Interviewer: This site on a Bacteroidota acylphosphatase mixes charged and amide side chains with tryptophans and prolines, across helices, a loop and a strand. A binder has to cover the greasy parts while leaving the polar groups with partners.

The target is: MMRWRITIYGRVQGVFYRKSTQQKARQLGLVGWVMNRPDGSVLAEIQGTEELLQEMVDWCWQGPPACDVIKIEKTEVPVEPSEAFEIRI

Our starting antibody Fv is: VH: EVQLLESGGDLIQPGGSLRLSCAASGVTISDYAMSWVRQAPGKGLEWVSIIYKADYTRYADSVKGRFTISRDNSKNTLYLQMHSLRAEDTAVYYCARLNSSKALGVWGKGTTVTVSS VL: DIVMTQSPSFLSASVGDRVTITCRASQGINNALAWYQQKPGKAPKLLIQAASSLQSGVPSRFSGSGSGTEFTLTISSLQPEDFATYYCQQYFSSPYTFGQGTKVEIK

Here is the predicted structure of the unmutated complex.
């Protein structure tokens, strides 16, 4: 069990990015959250096996059709109790 | 007009190496994600690889560890470096540019790789 | 991997017919679905993206619909130049898999 904090930069707000991220994370069985940041980026924390976390990051580069990802930053963070993958405000 | 022109396809023995090139015109390829797709004779389309902005790359499992997608932005050229070629890698290889919706909106004409003893 | 299954694998139809090709995804892909046309000896051509968005220069007789796991390409009045193989592709999650293709023959 690992947990990663990822920041996704580009045209990633107002394009259903958070909803698509939640859907993909749930399909993979990951827990955590995703939110919009004031600087226009999307921030997420994802928790699961390393293989599934890598698959989630790979998905984040593609994103929903209307997005345009230019950079993703990733750091490992401590695991947390969580039972779902939620969109945060 | 955006055009993609592949080259470097050849007849090669199993275990050999080959580098495919895709020269782009009418577009700056560093502004887009780019992909390779192949088609074996008489078969359907198979996605091979993608390179995103900031050069993040992904590969189909069938080629992972053997193929490397890259680009040289100064030459506006996409590459597919292939190693450890197998008979099942025999195909026409297309380069393609993703459009803003992430579909493959522009395709090259293809270059043929034949892997045979 | 997300498996894309097209139906039918081939069809034969007359000029003027309404033709429908379906594509099913093994798991949800939202609207991240494209349709391509490929004529013999040619590269594929994008017809429809985002399940229903018609590409510029594609005749209006082509349309797409669907969301989630079930998608349809429709040719409202088949023309002689529509003889080709049609592929769907999901681009929701890598590997970005194609359907097996549907060959359309003109009677």
């Amino acid at each position: 069990m690992m947990r990663w904090r990822i920041t996704i930069y580009g045209r990633v707000q107002g394009v259903f990015y958070r909803k698509s991220t939640q859907q993909k994370a749930r399909q993979l069985g990951l827990v955590g959250w995703v939110m919009n940041r004031p600087d226009g980026s999307v921030l997420a924390e994802i928790q699961g096996t390393e293989e599934l976390l890598q698959e989630m990051v790979d998905w984040c580069w593609q994103g929903p059709p209307a997005c345009d990802v230019i950079k993703i930053e990733k750091t490992e963070v401590p695991v947390e109790p969580s039972e779902a993958f939620e969109i945060r405000i | 007009e955006v055009q993609l022109l592949e080259s470097g396809g050849d007849l090669i023995q199993p275990g050999g190496s080959l580098r495919l090139s895709c020269a782009a015109s009418g577009v700056t390829i560093s502004d887009y994600a780019m992909s390779w797709v192949r088609q074996a004779p008489g078969k359907g389309l198979e996605w091979v690889s993608i390179i995103y902005k900031a050069d993040y790359t992904r590969y189909a499992d069938s080629v992972k560890g053997r193929f490397t997608i890259s680009r040289d932005n100064s030459k506006n050229t996409l590459y597919l470096q292939m190693h450890s070629l197998r008979a099942e890698d025999t195909a026409v290889y297309y380069c393609a540019r993703l459009n803003s919706s992430k579909a493959l909106g522009v395709w090259g004409k293809g270059t043929t790789v034949t892997v045979s003893s | 991997d997300i498996v894309m299954t097209q139906s039918p694998s081939f069809l034969s139809a007359s000029v003027g017919d309404r033709v429908t090709i379906t594509c099913r995804a093994s798991q949800g892909i939202n609207n991240a679905l494209a349709w391509y046309q490929q004529k013999p000896g040619k590269a594929p051509k994008l017809l429809i993206q985002a399940a229903s968005s018609l590409q510029s220069g594609v005749p209006s007789r082509f349309s797409g619909s669907g969301s989630g796991t079930e998608f349809t390409l429709t040719i409202s009045s088949l023309q002689p130049e529509d003889f080709a193989t049609y592929y769907c592709q999901q681009y929701f999650s890598s590997p970005y898999t194609f359907g097996q293709g549907t060959k359309v023959e003109i009677k």

Numbering runs sequentially along each chain. What kind of evidence do we have?

Designer: Nothing here is measured; structures and effects alike come from prediction. Each step is compared with the incumbent, the best design so far.

Interviewer: VL F92, in CDR-L3, makes a backbone hydrogen bond to target W59. What does F92W do to binding?

Designer: Predicted binding strength increases greatly, and this becomes the incumbent. Tryptophan keeps that bond, packs against target S20, Q23, K24 and W59, and hydrogen-bonds to Q27. Its broad ring and NH probably suit a surface offering both carbon and polar partners.

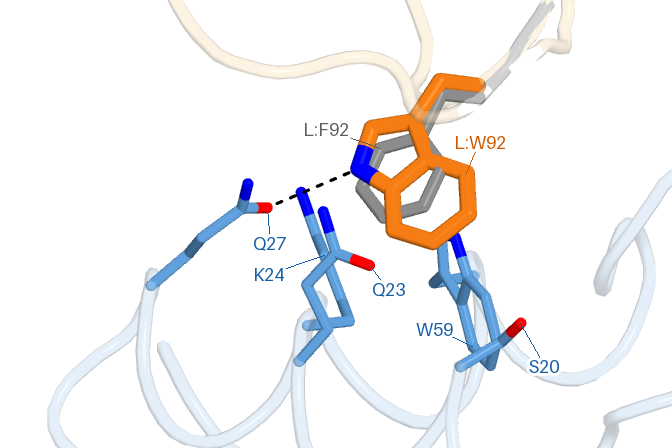
VL F92W with target S20, Q23, K24, Q27 and W59, showing the old side chain in gray, the new in orange and the target in blue. Each close-up shows one of several predicted models, with close polar atoms joined by dashes; the text counts only contacts that most of the models share.

Interviewer: VH L98, in CDR-H3, grazes target Q62. Is the L98I variant a weaker or stronger partner?

Designer: Neither, by prediction, so the incumbent stays. Isoleucine makes no lasting contact, and VH K102 trades some contacts. Leucine's light touch probably contributes little.

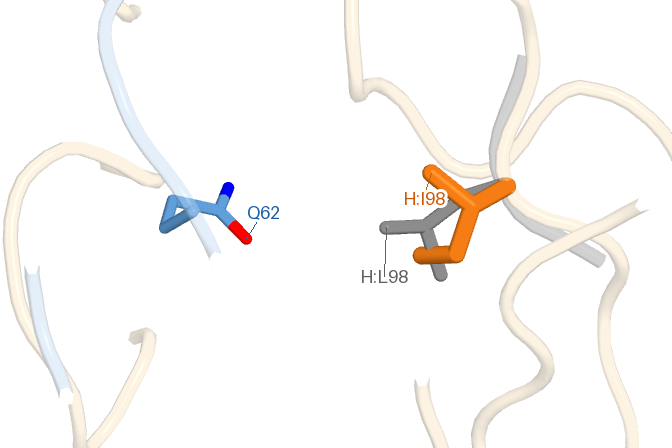
VH L98I with target Q62.

Interviewer: VH S101, in the same loop, brushes target P65. Would you call S101T stronger or weaker?

Designer: Comparable in the model, and we keep serine. Threonine also just brushes the proline, so its extra methyl seems to add nothing.

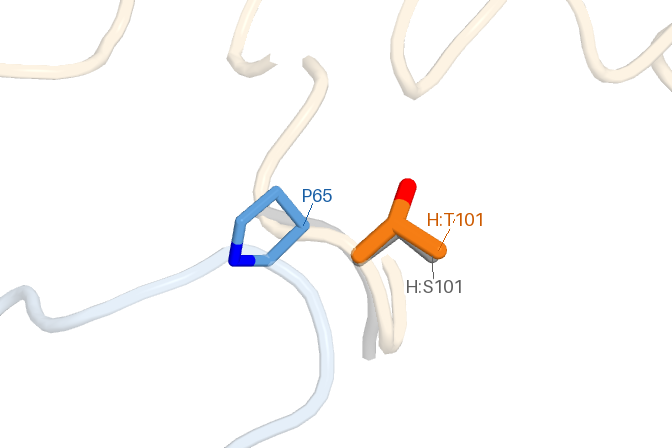
VH S101T with target P65.

Interviewer: Is S101G favourable, removing that side chain beside target P65?

Designer: It is predicted to be neutral, and is set aside. The faint contact persists, while VH K102 shifts a hydrogen bond from the backbone of target P65 to that of Q62. The serine hydroxyl looks dispensable.

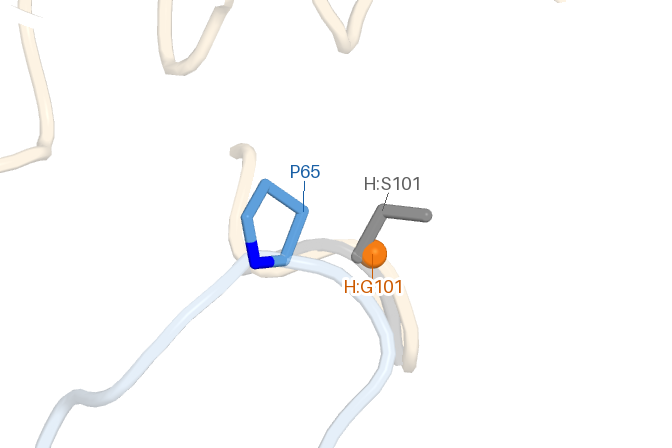
VH S101G with target P65.

Interviewer: VL W92 lies against target S20, Q23, K24 and W59 and bonds to Q27. What is the expected outcome of W92H?

Designer: Likely impaired, so tryptophan stays. Histidine retains only the backbone bond to W59, and VL G28 and Y91 also lose contacts. A small ring with an NH apparently cannot span this patch.

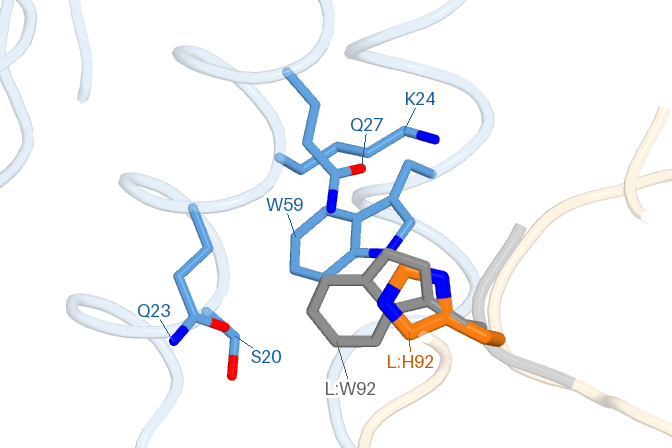
VL W92H with target S20, Q23, K24, Q27 and W59.

Interviewer: VL G28, in CDR-L1, hydrogen-bonds through its backbone to target Q27. What is the impact of G28S?

Designer: Predicted binding is essentially unaffected, and glycine remains. Serine makes the same bond, presumably because it needs no particular side chain.

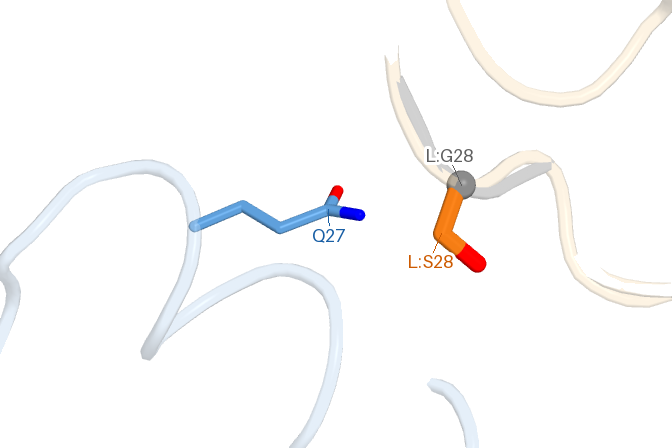
VL G28S with target Q27.

Interviewer: VH Y52, in CDR-H2, rests on target W61 and Q62 and hydrogen-bonds to Q62. Does Y52R make a weaker or stronger partner?

Designer: Neither, the model suggests, so the incumbent holds. Arginine reproduces those contacts, plausibly because its long stem and flat guanidinium can both pack and donate hydrogen bonds.

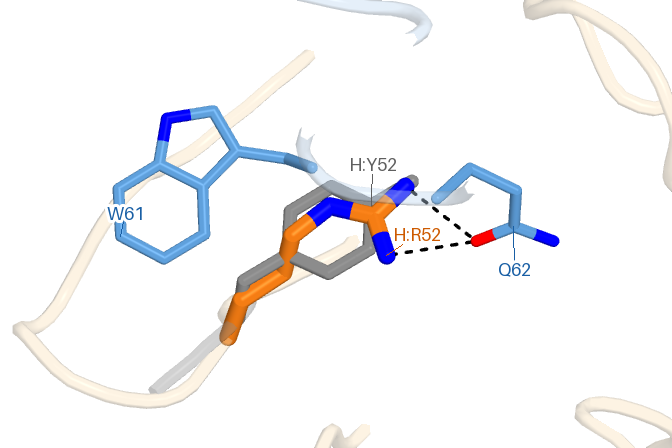
VH Y52R with target W61 and Q62.

Interviewer: VH R58, also in CDR-H2, packs against target D58 and forms a salt bridge with it. With R58N, is the binder stronger or weaker?

Designer: Stronger, by prediction, and this is the new incumbent. Asparagine hardly reaches the aspartate, so the contacts don't explain the gain. Perhaps the bridge fails to repay the cost of ordering arginine and stripping water from both charges.

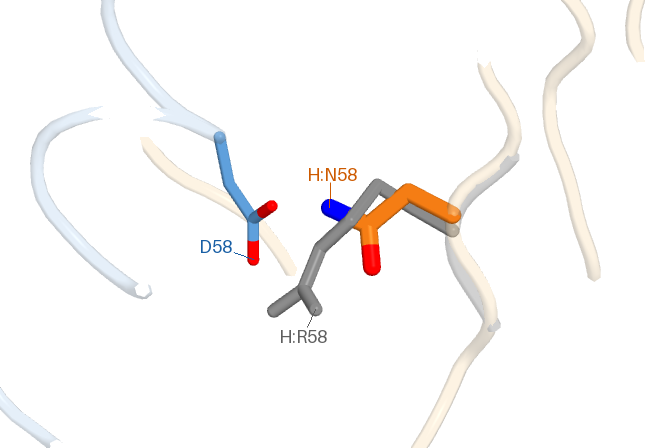
VH R58N with target D58.

Interviewer: VH A33, in CDR-H1, has no stable target contact. Is A33F a favourable change?

Designer: Neutral in the model, so it is not kept. The ring only skims target W61, D68 and V69. VH K53 gains packing on target I70 while VH K102 loses it on C67, which may even out.

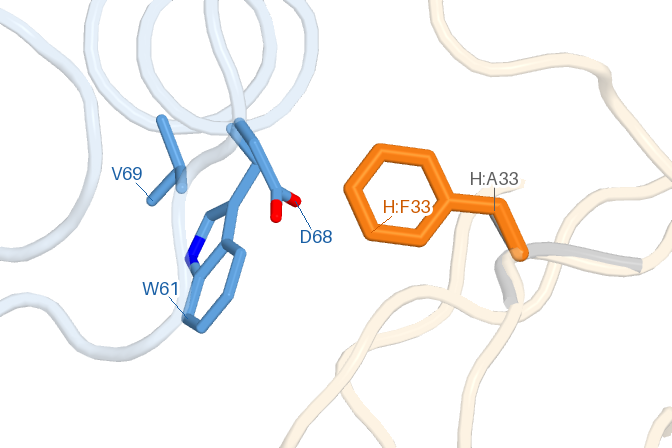
VH A33F with target W61, D68 and V69.

Interviewer: VL A32, in CDR-L1, sits against target P65. What do you expect from A32I?

Designer: Likely improved binding, and it joins the incumbent. Isoleucine also packs on P65, and VL W92 adds packing on target Q27, though VL Y91 loses its packing on the proline. The larger hydrocarbon probably covers that ring better.

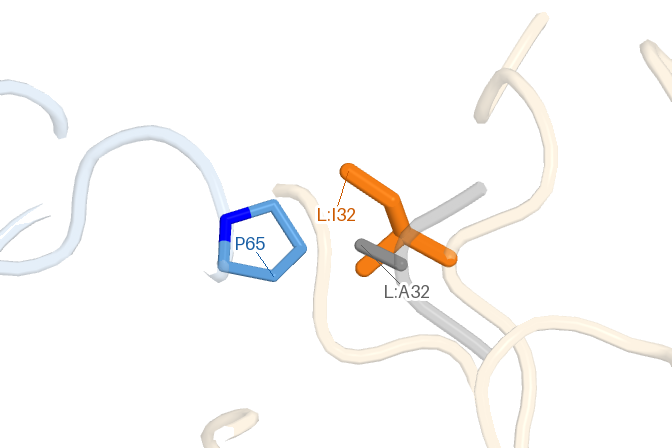
VL A32I with target P65.

Interviewer: VH Y56, in CDR-H2, hydrogen-bonds to target Q54 and D58 and leans on D58 and W61. How does Y56N affect binding?

Designer: Computed binding strength decreases, so tyrosine stays. Asparagine keeps only the W61 packing, and VH Y52 and K102 lose contacts too. It is probably too short to reach tyrosine's polar partners.

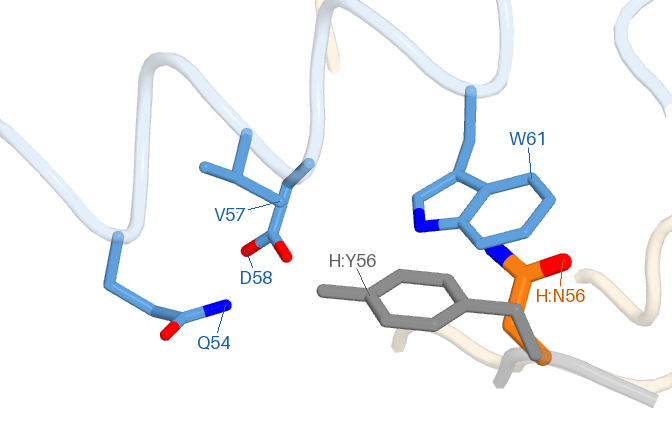
VH Y56N with target Q54, V57, D58 and W61.

Interviewer: Back to VH Y52, with its packing on target W61 and Q62 and its bond to Q62. Is Y52L weaker or stronger?

Designer: Apparently neither in the prediction, and we retain tyrosine. Leucine keeps W61 but gives up Q62, and VH Y56 loses its bond to target Q54. All three residues tried here pack on W61, which may be what matters.

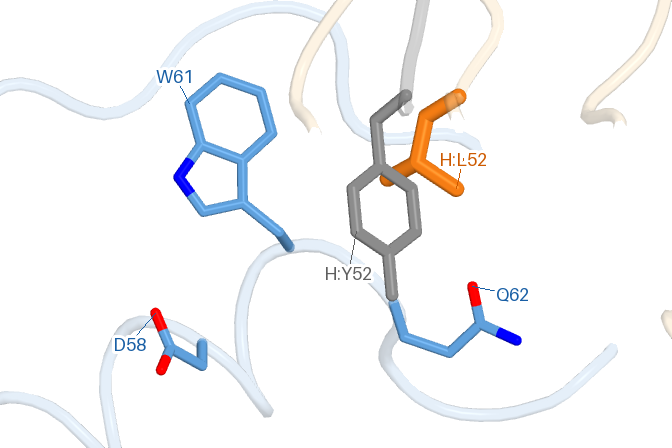
VH Y52L with target D58, W61 and Q62.

Interviewer: VL S93, in CDR-L3, hydrogen-bonds to target K24. Would S93H give a stronger or weaker binder?

Designer: Weaker, as modelled, so serine stays. Histidine keeps the bond and adds packing on target K24 and E55. But VL W92 loses target S20, VL Y96 its bond to Q62, and VH K102 its packing on P65. The added bulk may unsettle the wider interface.

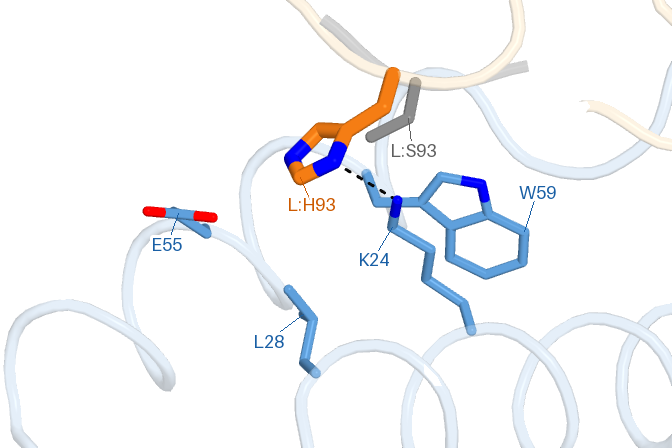
VL S93H with target K24, L28, E55 and W59.

Interviewer: VH A54, in CDR-H2, packs against target W61. Is A54V favourable?

Designer: It is computed as neutral, leaving the incumbent unchanged. Valine reaches target I70 as well, but that extra contact seems to count for little.

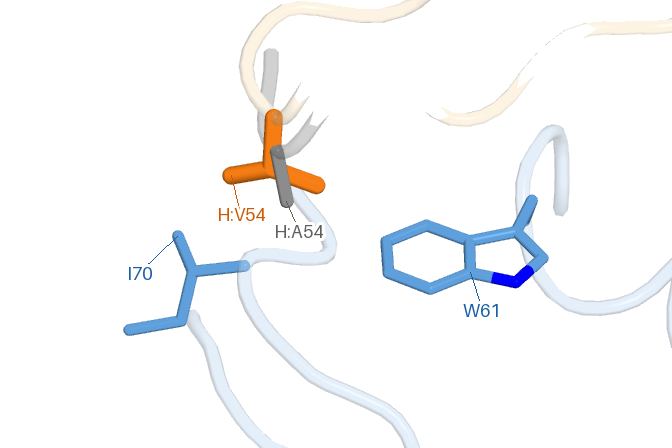
VH A54V with target W61 and I70.

Interviewer: VL W92 now covers target S20, Q23, K24, Q27 and W59. What is expected of W92F?

Designer: Likely impaired relative to the incumbent, which stands. Phenylalanine keeps the backbone bond but packs only on Q23 and Q27, and cannot donate the hydrogen bond to Q27. Taken with histidine, this suggests the patch favours the whole indole.

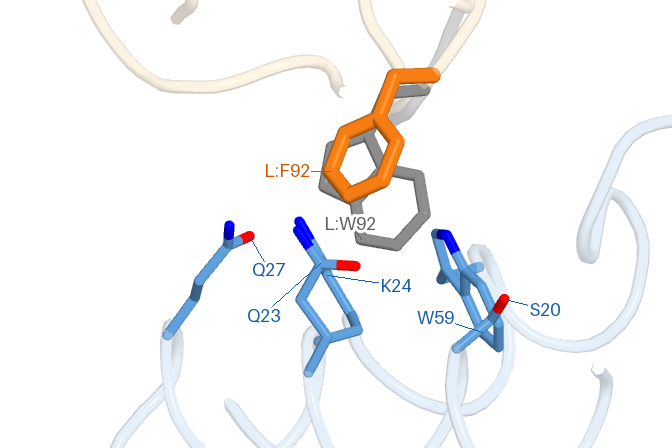
VL W92F with target S20, Q23, K24, Q27 and W59.

Interviewer: VH N58 scarcely meets target D58. What is the impact of N58R?

Designer: Predicted binding strength decreases, and asparagine is retained. The salt bridge and packing return, so again the contacts don't explain the result. The preference does hold in both directions, with and without VL I32.

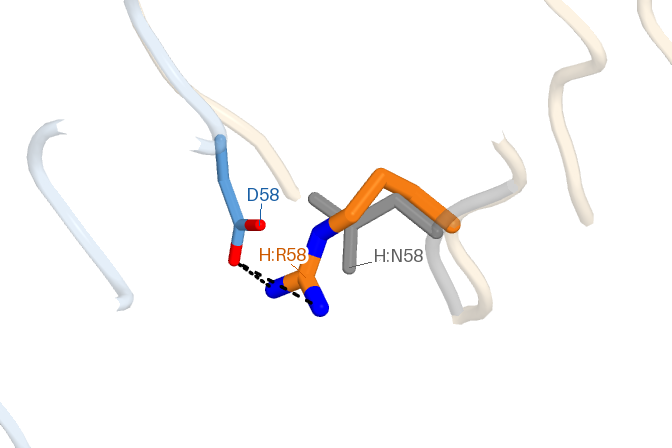
VH N58R with target D58.

Interviewer: VH S101 still just brushes target P65. Is S101M a weaker or stronger partner?

Designer: Neither, according to the model, so serine remains. Methionine does pack on the proline, yet fares like glycine, serine and threonine. This position seems largely indifferent to size.

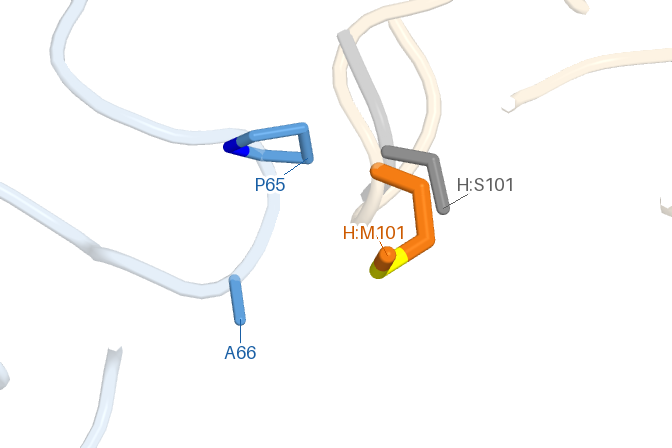
VH S101M with target P65 and A66.

Interviewer: Which design comes out best overall?

Designer: The one carrying VL F92W/A32I and VH R58N. It is predicted to bind far better than the start, and its interface is modelled with confidence.

Its sequence is: VH: EVQLLESGGDLIQPGGSLRLSCAASGVTISDYAMSWVRQAPGKGLEWVSIIYKADYTNYADSVKGRFTISRDNSKNTLYLQMHSLRAEDTAVYYCARLNSSKALGVWGKGTTVTVSS VL: DIVMTQSPSFLSASVGDRVTITCRASQGINNILAWYQQKPGKAPKLLIQAASSLQSGVPSRFSGSGSGTEFTLTISSLQPEDFATYYCQQYWSSPYTFGQGTKVEIK

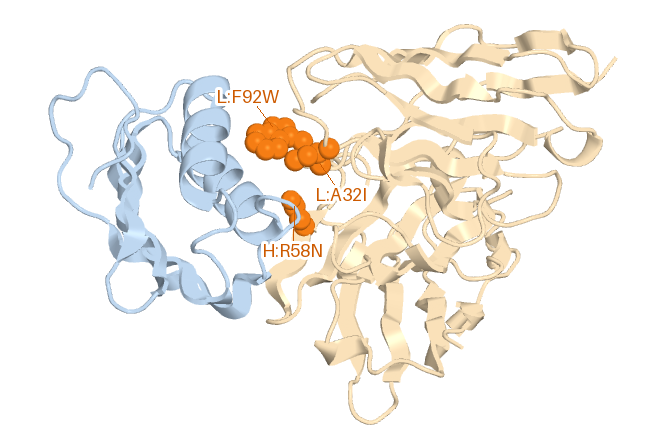
The final complex, with the target pale blue, the binder pale orange and side chains that differ from the start as orange spheres.

Interviewer: So what does this target want from a binder?

Designer: The predictions favour tryptophan at VL 92, spanning target S20, Q23, K24, Q27 and W59, and a larger hydrophobe such as isoleucine at VL 32, against target P65. They favour tyrosine at VH 56, reaching target Q54, D58 and W61, with short polar residues at VH 58 and VL 93.

Several untested residues also carry the modelled interface: VH K53 pairs with target D68, VH K102 bonds to the backbone of target P64, P65 and C67, VL N30 bonds to target Q23, and VL Y91 and Y96 to target Q62. VH 52 accepts varied side chains that pack on target W61, and VH 101 is tolerant.

The predictions argue against smaller rings at VL 92, asparagine at VH 56, histidine at VL 93, and arginine at VH 58, even with its salt bridge.